Client: The target is a STAS domain-containing protein from an Acidobacteriota bacterium: MGKSRRIMQKVRTPVLIQRLPARFNAGQVRAIMQELQPFLKADRPRVVFDLSQVEEMDAASVDMLLQCMSDASKRDGDVKLVSPSVRAMVILELTQLDRLFEIFESPEEASASFGGPFTASQTEDLLLGLPSASLGHLEAEQA

The starting design is a 74-residue helical minibinder: DREEIYREAFEEAFEILKELDEDGAEELREAKEEFSSSKDVRRVKEYMKEILRADRGLLRRLLERLERRREEER

Predicted starting complex, target first:
């Protein structure tokens, strides 16, 4: 008996990495939000938006980012941005989204930043990785 | 050059904002002169942020104009 040598730590939700389209505007926002709803309703949602292909943003796309952050924050989660183009960065600054969101150079850096305080080391994030593939497009797979 | 592209993108947004905000356009004139002489976007950016924070309709119209310009370039 007794093989549970470890005290179970709180399990982290998987990180969702969502690549946004080149024309990130009202025409795309509704579909993207529909896909995001289950993730944003999870406990402590962890969402990363990859802006590397984004060439256009409008008021609807800005509102979508704000809504996602609001929804995630209500559940103690967070939303992070990755690789905005120069033009996207201008829009982020003019809308002051650059002050609300953390912006990273790569999805890997953004995902790593969801670690708690670096208690033992950042390597423990991988031990807490999760297979909650309820939506089927999460990339999180246990090693 | 990424810095040049950045500055041009801000200048474009600033020009559109001047067209959209008739009363604010005069307040932006001094900032435009500073931007033209120094090429420093920081002050123009602060002005635009304050105006756009105070008027969401103006922000929406600015973004619509920027999007149309991108479509025209394609």
């Amino acid at each position: 008996m007794g093989k549970s040598r470890r005290i179970m730590q709180k399990v982290r939700t998987p990180v969702l990495i969502q690549r946004l389209p080149a024309r990130f505007n009202a025409g795309q926002v509704r579909a993207i939000m529909q896909e995001l709803q289950p993730f944003l309703k999870a406990d402590r949602p962890r969402v990363v938006f990859d802006l590397s292909q984004v060439e256009e943003m409008d008021a609807a796309s800005v509102d979508m980012l704000l809504q996602c952050m609001s929804d995630a924050s209500k559940r103690d989660g967070d939303v992070k941005l990755v690789s905005p183009s120069v033009r996207a960065m201008v829009i982020l600054e003019l809308t002051q989204l650059d002050r609300l969101f953390e912006i990273f150079e790569s999805p890997e850096e953004a995902s790593a930043s969801f670690g708690g305080p670096f208690t033992a080391s950042q390597t423990e994030d991988l031990l807490l990785g999760l297979p909650s593939a309820s939506l089927g497009h999460l990339e999180a797979e246990q090693a | 050059d990424r810095e040049e592209i950045y500055r041009e993108a801000f200048e474009e947004a600033f020009e559109i904002l001047k067209e959209l905000d008739e009363d604010g356009a005069e307040e932006l004139r001094e900032a435009k002169e500073e931007f033209s002489s120094s090429k420093d976007v920081r002050r123009v950016k602060e002005y635009m942020k304050e105006i756009l924070r105070a008027d969401r309709g103006l922000l929406r119209r600015l973004l619509e104009r920027l999007e149309r310009r991108r479509e025209e370039e394609r």

How does it sit?

Consultant: Every structure and outcome here is computed, with nothing measured at the bench. Binder helix 1 lies against target V86, R87, V90, E93 and L94, while helix 3 meets E93, L94 and Q96. Helix 4 runs from target T95, I91 and A59 toward an acidic loop containing E55, E56 and D58.

Client: Is L63N with R74M deleterious to binding?

Consultant: Yes, it is predicted to be severely deleterious. Binder L63, in helix 4, rests against target D58, A59 and I91, and R74, at the chain's end, forms salt bridges with target E55 and E56. Neither replacement holds a contact, and the binder sits differently. Losing either the hydrophobic packing or the charge pairing could be responsible. The start remains the working design.

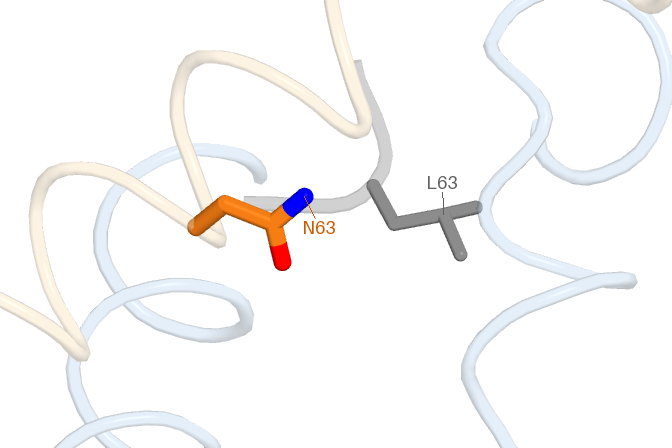
L63N, with the old binder overlaid on the new pose, the old side chain gray and the new orange; target residues, blue in these close-ups, are too distant to appear. Throughout, dashed lines are the polar contacts of just the one model drawn; some don't hold up in repeat predictions, and the text doesn't count them.

Client: Would you expect L59M with R70E, both in helix 4, to destabilise the complex?

Consultant: Yes, the complex is likely destabilised, so neither is kept. Methionine touches target T95 as leucine does. E70 turns a like-charge encounter with target R87 into a salt bridge, but gives up the packing on E56, and binder E73 loses its own bridge to R87. The new pairing may merely replace an existing one.

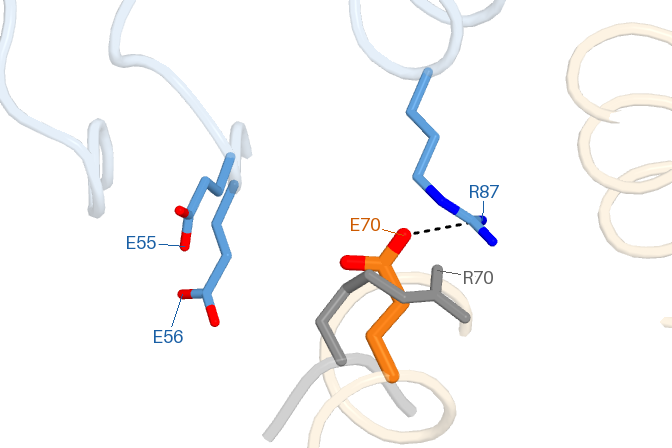
R70E with target E55, E56 and R87.

Client: Does E71D with R74K make the binder stickier?

Consultant: No, it is predicted to be about equally sticky. In helix 4, D71 gains a salt bridge to target R23 but still sits near the like charge of E56. K74 preserves arginine's bridges to target E55 and E56, so the charge pattern changes little. We stay with the start.

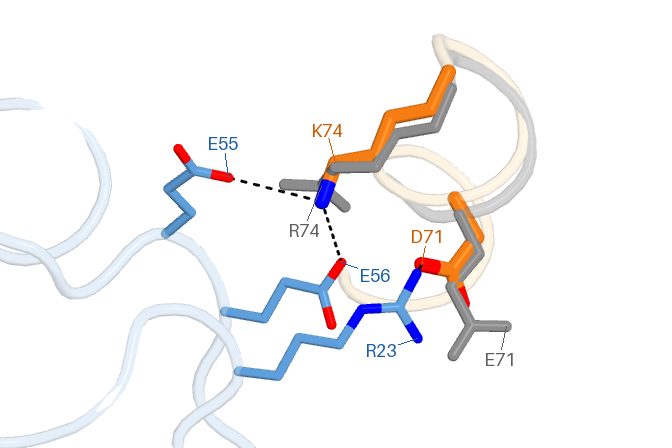
E71D and R74K with target R23, E55 and E56.

Client: Are E67D and R74Y deleterious together?

Consultant: Yes, strongly so in the prediction, and both are dropped. Shortening binder E67 in helix 4 removes its hydrogen bond to target N25 while leaving a negative charge near E56 and D58. Tyrosine loses all of R74's contacts, and the bridge from binder E73 to target R87 goes too. The acidic loop plausibly suffers from losing a positive partner while keeping a negative neighbour.

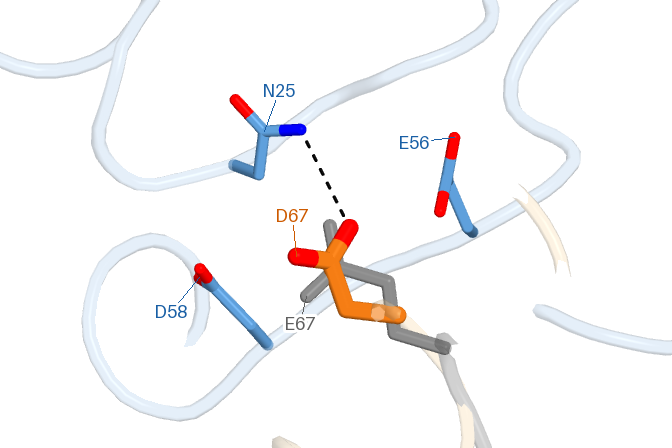
E67D with target N25, E56 and D58.

Client: Would you expect E64D with E71R to destabilise the complex?

Consultant: No, the complex is likely stabilised, and this becomes the working design. In helix 4, E64 has no lasting contact, whereas D64 hydrogen-bonds to the backbone of target A59, despite lying near D58. R71 only grazes target E56, but removes a like-charge pairing there. Binder R60 also gains a salt bridge to target D63, and binder L63 reaches T95, although E73's bridge to R87 is lost. Helix 4 seems better seated, but neither substitution can take sole credit.

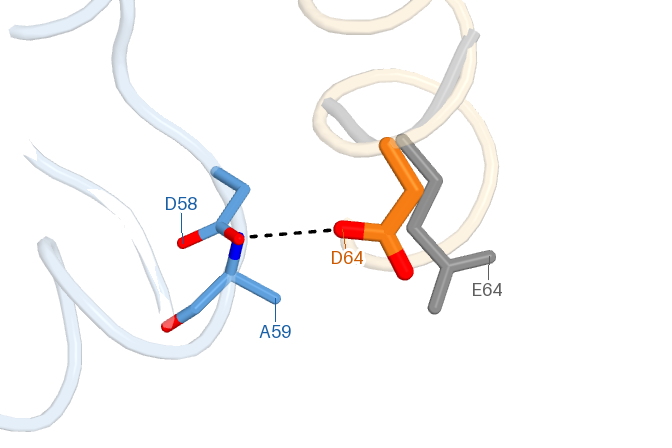
E64D with target D58 and A59, the old binder overlaid on the new pose.

Client: Does F10I with E67A make it stickier?

Consultant: Yes, it is predicted to be stickier, and both carry forward. In helix 1, F10 touches target V90 and L94, while isoleucine keeps only V90. Alanine at 67 gives up the hydrogen bond to target N25 but nestles against E56 and D58 without a charge, and binder R71 now forms a salt bridge with E56. Less repulsion at the acidic loop is a reasonable explanation, though F10I may contribute.

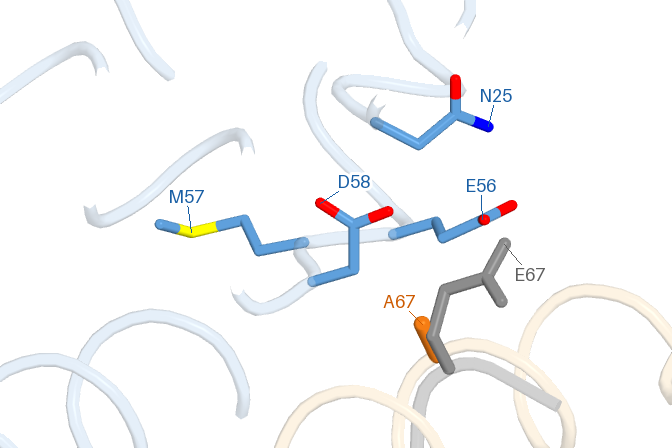
E67A with target N25, E56, M57 and D58.

Client: Is I5E with R70A deleterious?

Consultant: No, it is predicted to be neutral. Glutamate in helix 1 still touches target V86. Alanine at 70 keeps contact with target E56 but loses E55 and R87, while binder E73 regains its bridge to R87. Those changes may cancel out. The working design stands.

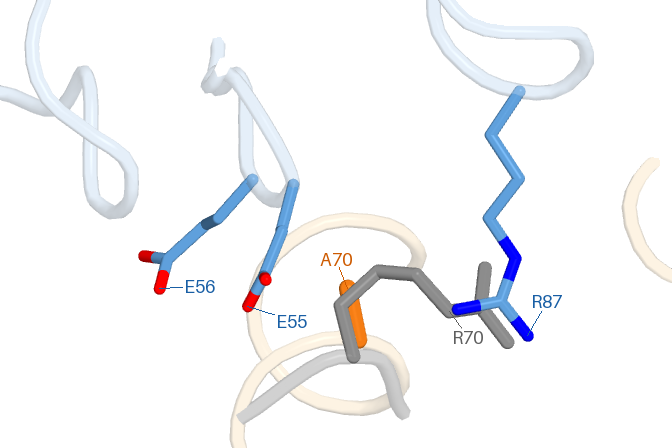
R70A with target E55, E56 and R87.

Client: Would you expect K49R with R53S, in helix 3, to destabilise the complex?

Consultant: Yes, it is likely destabilised, and we keep neither. Binder K49 lies against target L94 and Q96, and R53 just brushes Q96. Both replacements lose contact, and the binder adopts another pose. Arginine preserves the charge at 49, so lysine's shape may matter, but R53S could equally be the cause.

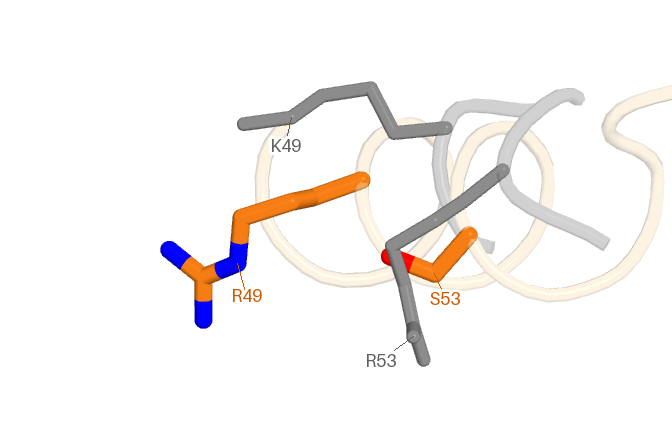
K49R and R53S, the old binder overlaid on the new pose, with no target residue near enough to draw.

Client: Does I5E with A9I make it stickier?

Consultant: No, the model has it about equally sticky, so the working design is unchanged. E5 again touches target V86. Further along helix 1, isoleucine extends A9's contact with target V90 to V86 and R87, while binder R70 stops packing against E56. The extra bulk fits without an evident net benefit.

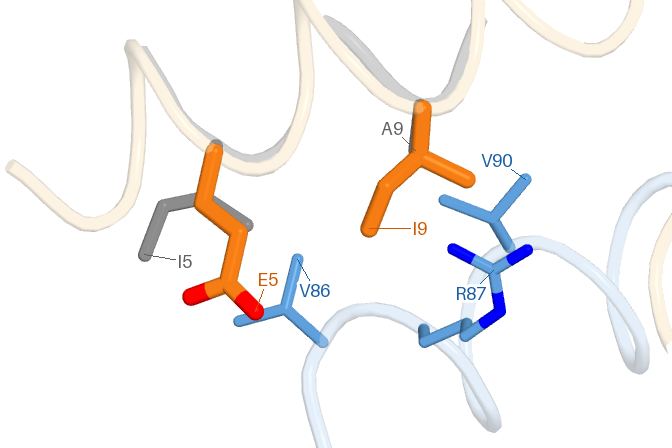
I5E and A9I with target V86, R87 and V90.

Client: Is R53T with A67E deleterious?

Consultant: No, the prediction is neutral, and neither is adopted. Threonine turns R53's glancing contact with target Q96 into a hydrogen bond. E67 recovers its hydrogen bond to target N25, along with the like charges of E56 and D58, and binder R71 loses its bridge to E56. New hydrogen bonds may offset poorer charge matching, so alanine at 67 does not look essential.

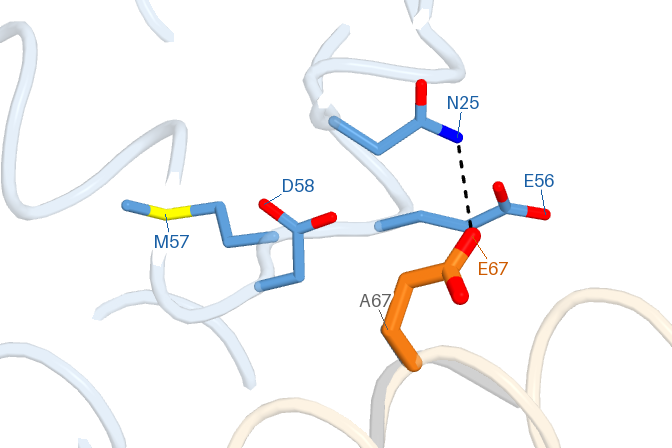
A67E with target N25, E56, M57 and D58.

Client: Would you expect I5E with R74Q to destabilise the complex?

Consultant: No, stability likely stays the same, as does the working design. E5 retains target V86, and glutamine exchanges R74's salt bridge to target E55 for hydrogen bonds to E55 and R23. Alongside the lysine, methionine and tyrosine rounds, this suggests that a flexible polar side chain suffices at 74, even without a charge.

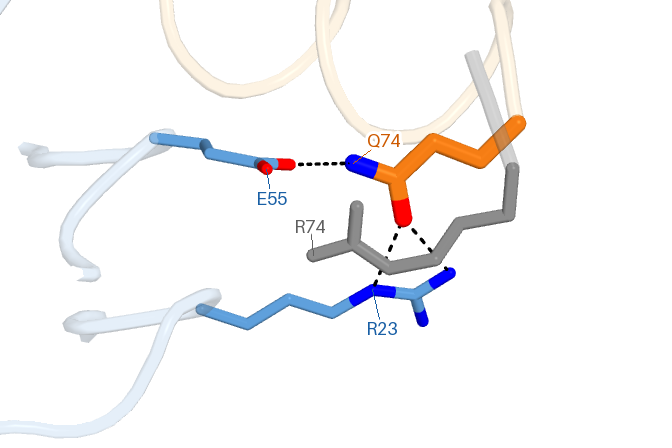
R74Q with target R23 and E55.

Client: Does I5W with I10M make it stickier?

Consultant: No, predicted stickiness is about the same. Tryptophan touches target V86, just as isoleucine does, and methionine adds target L94 to the V90 contact. Binder A9 and E73 also pick up target R87. Helix 1 appears to tolerate larger side chains here without rewarding them, and neither is retained.

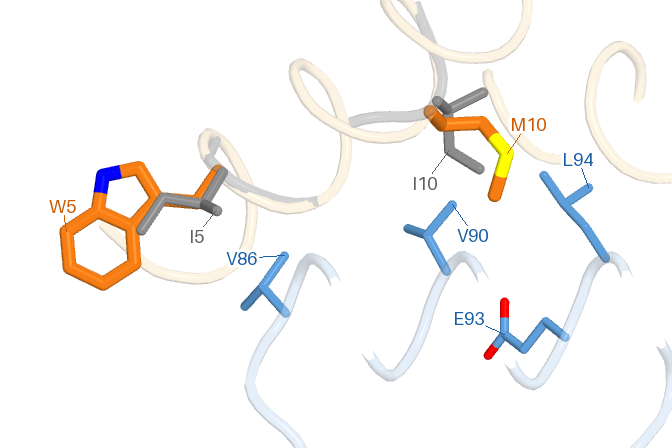
I5W and I10M with target V86, V90, E93 and L94, the old binder overlaid on the new pose.

Client: Is L66V with R71Q, in helix 4, deleterious?

Consultant: No, it comes out neutral in the prediction. Binder L66 scarcely reaches target I91; in a shifted pose, valine meets the target's own L66 and Q67. Glutamine loses R71's bridge to target E56. The new packing may compensate, which would make that bridge dispensable. We keep the working design.

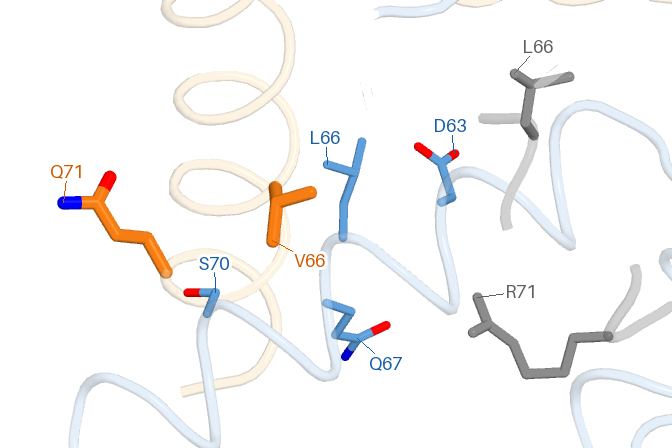
L66V and R71Q with target D63, L66, Q67 and S70, the old binder overlaid on the new pose.

Client: Would you expect L62F with R70A to destabilise the complex?

Consultant: No, stability is likely unchanged, so neither carries forward. In helix 4, phenylalanine rests on target L94, which L62 only skims, but binder L59 loses target T95. Of R70's contacts with target E55, E56 and R87, alanine retains just a faint touch on E55. That arginine again seems replaceable.

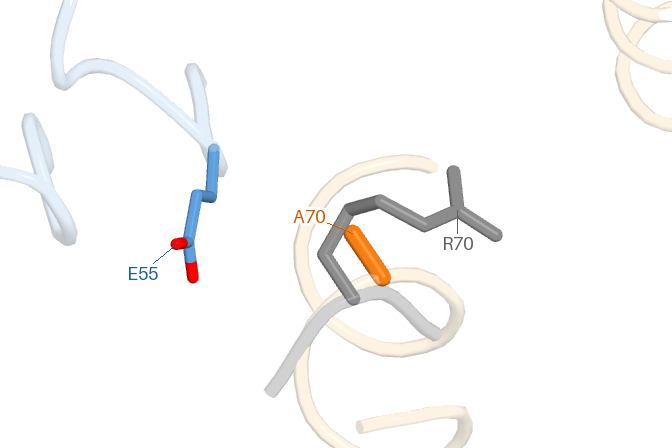
R70A with target E55, the old binder overlaid on the new pose.

Client: Does D64I with R71W make it stickier?

Consultant: No, it is predicted to be far less sticky, and both are discarded. Isoleucine's side chain cannot make D64's hydrogen bond to the target A59 backbone, and tryptophan cannot make R71's salt bridge to E56. Neither finds another partner, and the pose changes. Bulky hydrophobic groups probably suit this polar surface poorly.

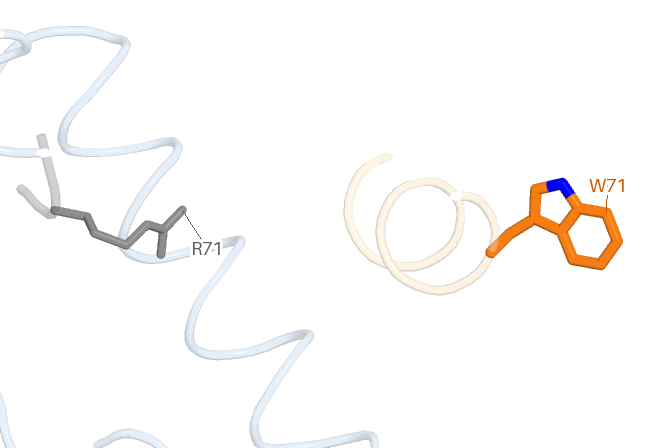
R71W, the old binder overlaid on the new pose, with no target residue near enough to draw.

Client: Is D23E with R53A deleterious?

Consultant: Yes, it is predicted to be highly deleterious, and the working design stays. Binder position 23, in a loop, has no stable target contact with either side chain. Alanine at 53 grazes target Q96, as arginine does, and also R99. The binder sits differently, but these contacts do not explain the large loss.

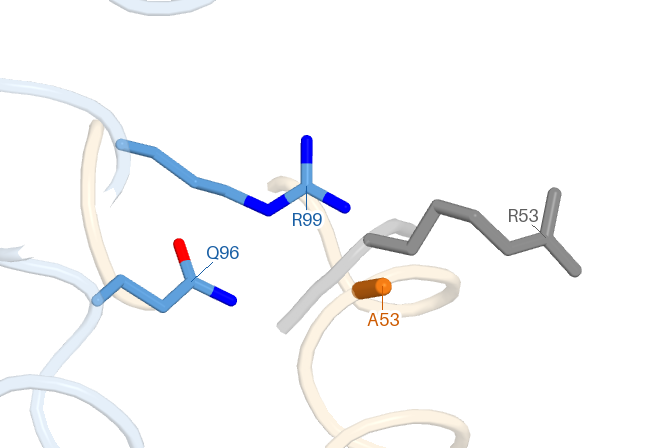
R53A with target Q96 and R99, the old binder overlaid on the new pose.

Client: Which design is best overall?

Consultant: The one carrying F10I, E64D, E67A and E71R. It is predicted to bind better than the start, with a confidently modelled interface: DREEIYREAIEEAFEILKELDEDGAEELREAKEEFSSSKDVRRVKEYMKEILRADRGLLRRLLDRLARRRREER

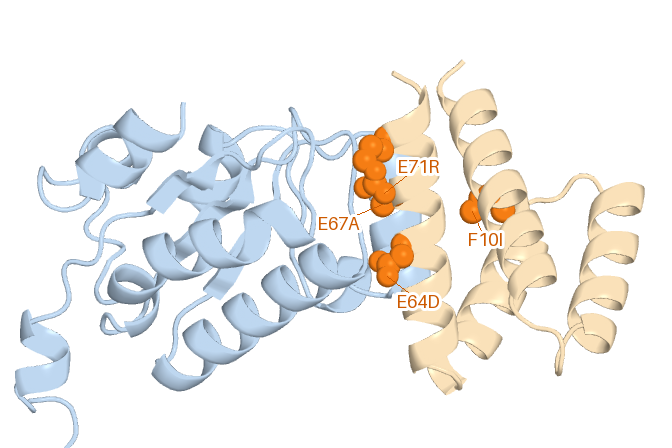
The whole final complex, target pale blue and binder pale orange, with side chains that differ from the start as orange spheres.

Client: What does this target want from a binder?

Consultant: The predictions favor hydrophobic packing against target V86, V90, I91, L94 and T95. Binder Y6, I10, M48, L52, L59 and L63 supply much of it, with K49 lying along target L94 and Q96. Binder positions 5, 9 and 10 tolerate varied sizes. Around that patch, binder Y6 and K45 pair with target E93, and R60 with target D63.

Toward the target's acidic loop, they favor an aspartate at binder 64 to reach the A59 backbone, a small neutral residue at 67, and positive or polar side chains at 71 and 74. The neutral rounds suggest some freedom at 67, 70 and 71.

They argue against hydrophobic replacements at binder 64, 71 and 74, asparagine at 63, and acids at 70 or, as aspartate, at 67. Changes at 49 and 53 also deserve caution. Since substitutions always come in pairs, these preferences for individual positions remain inferences.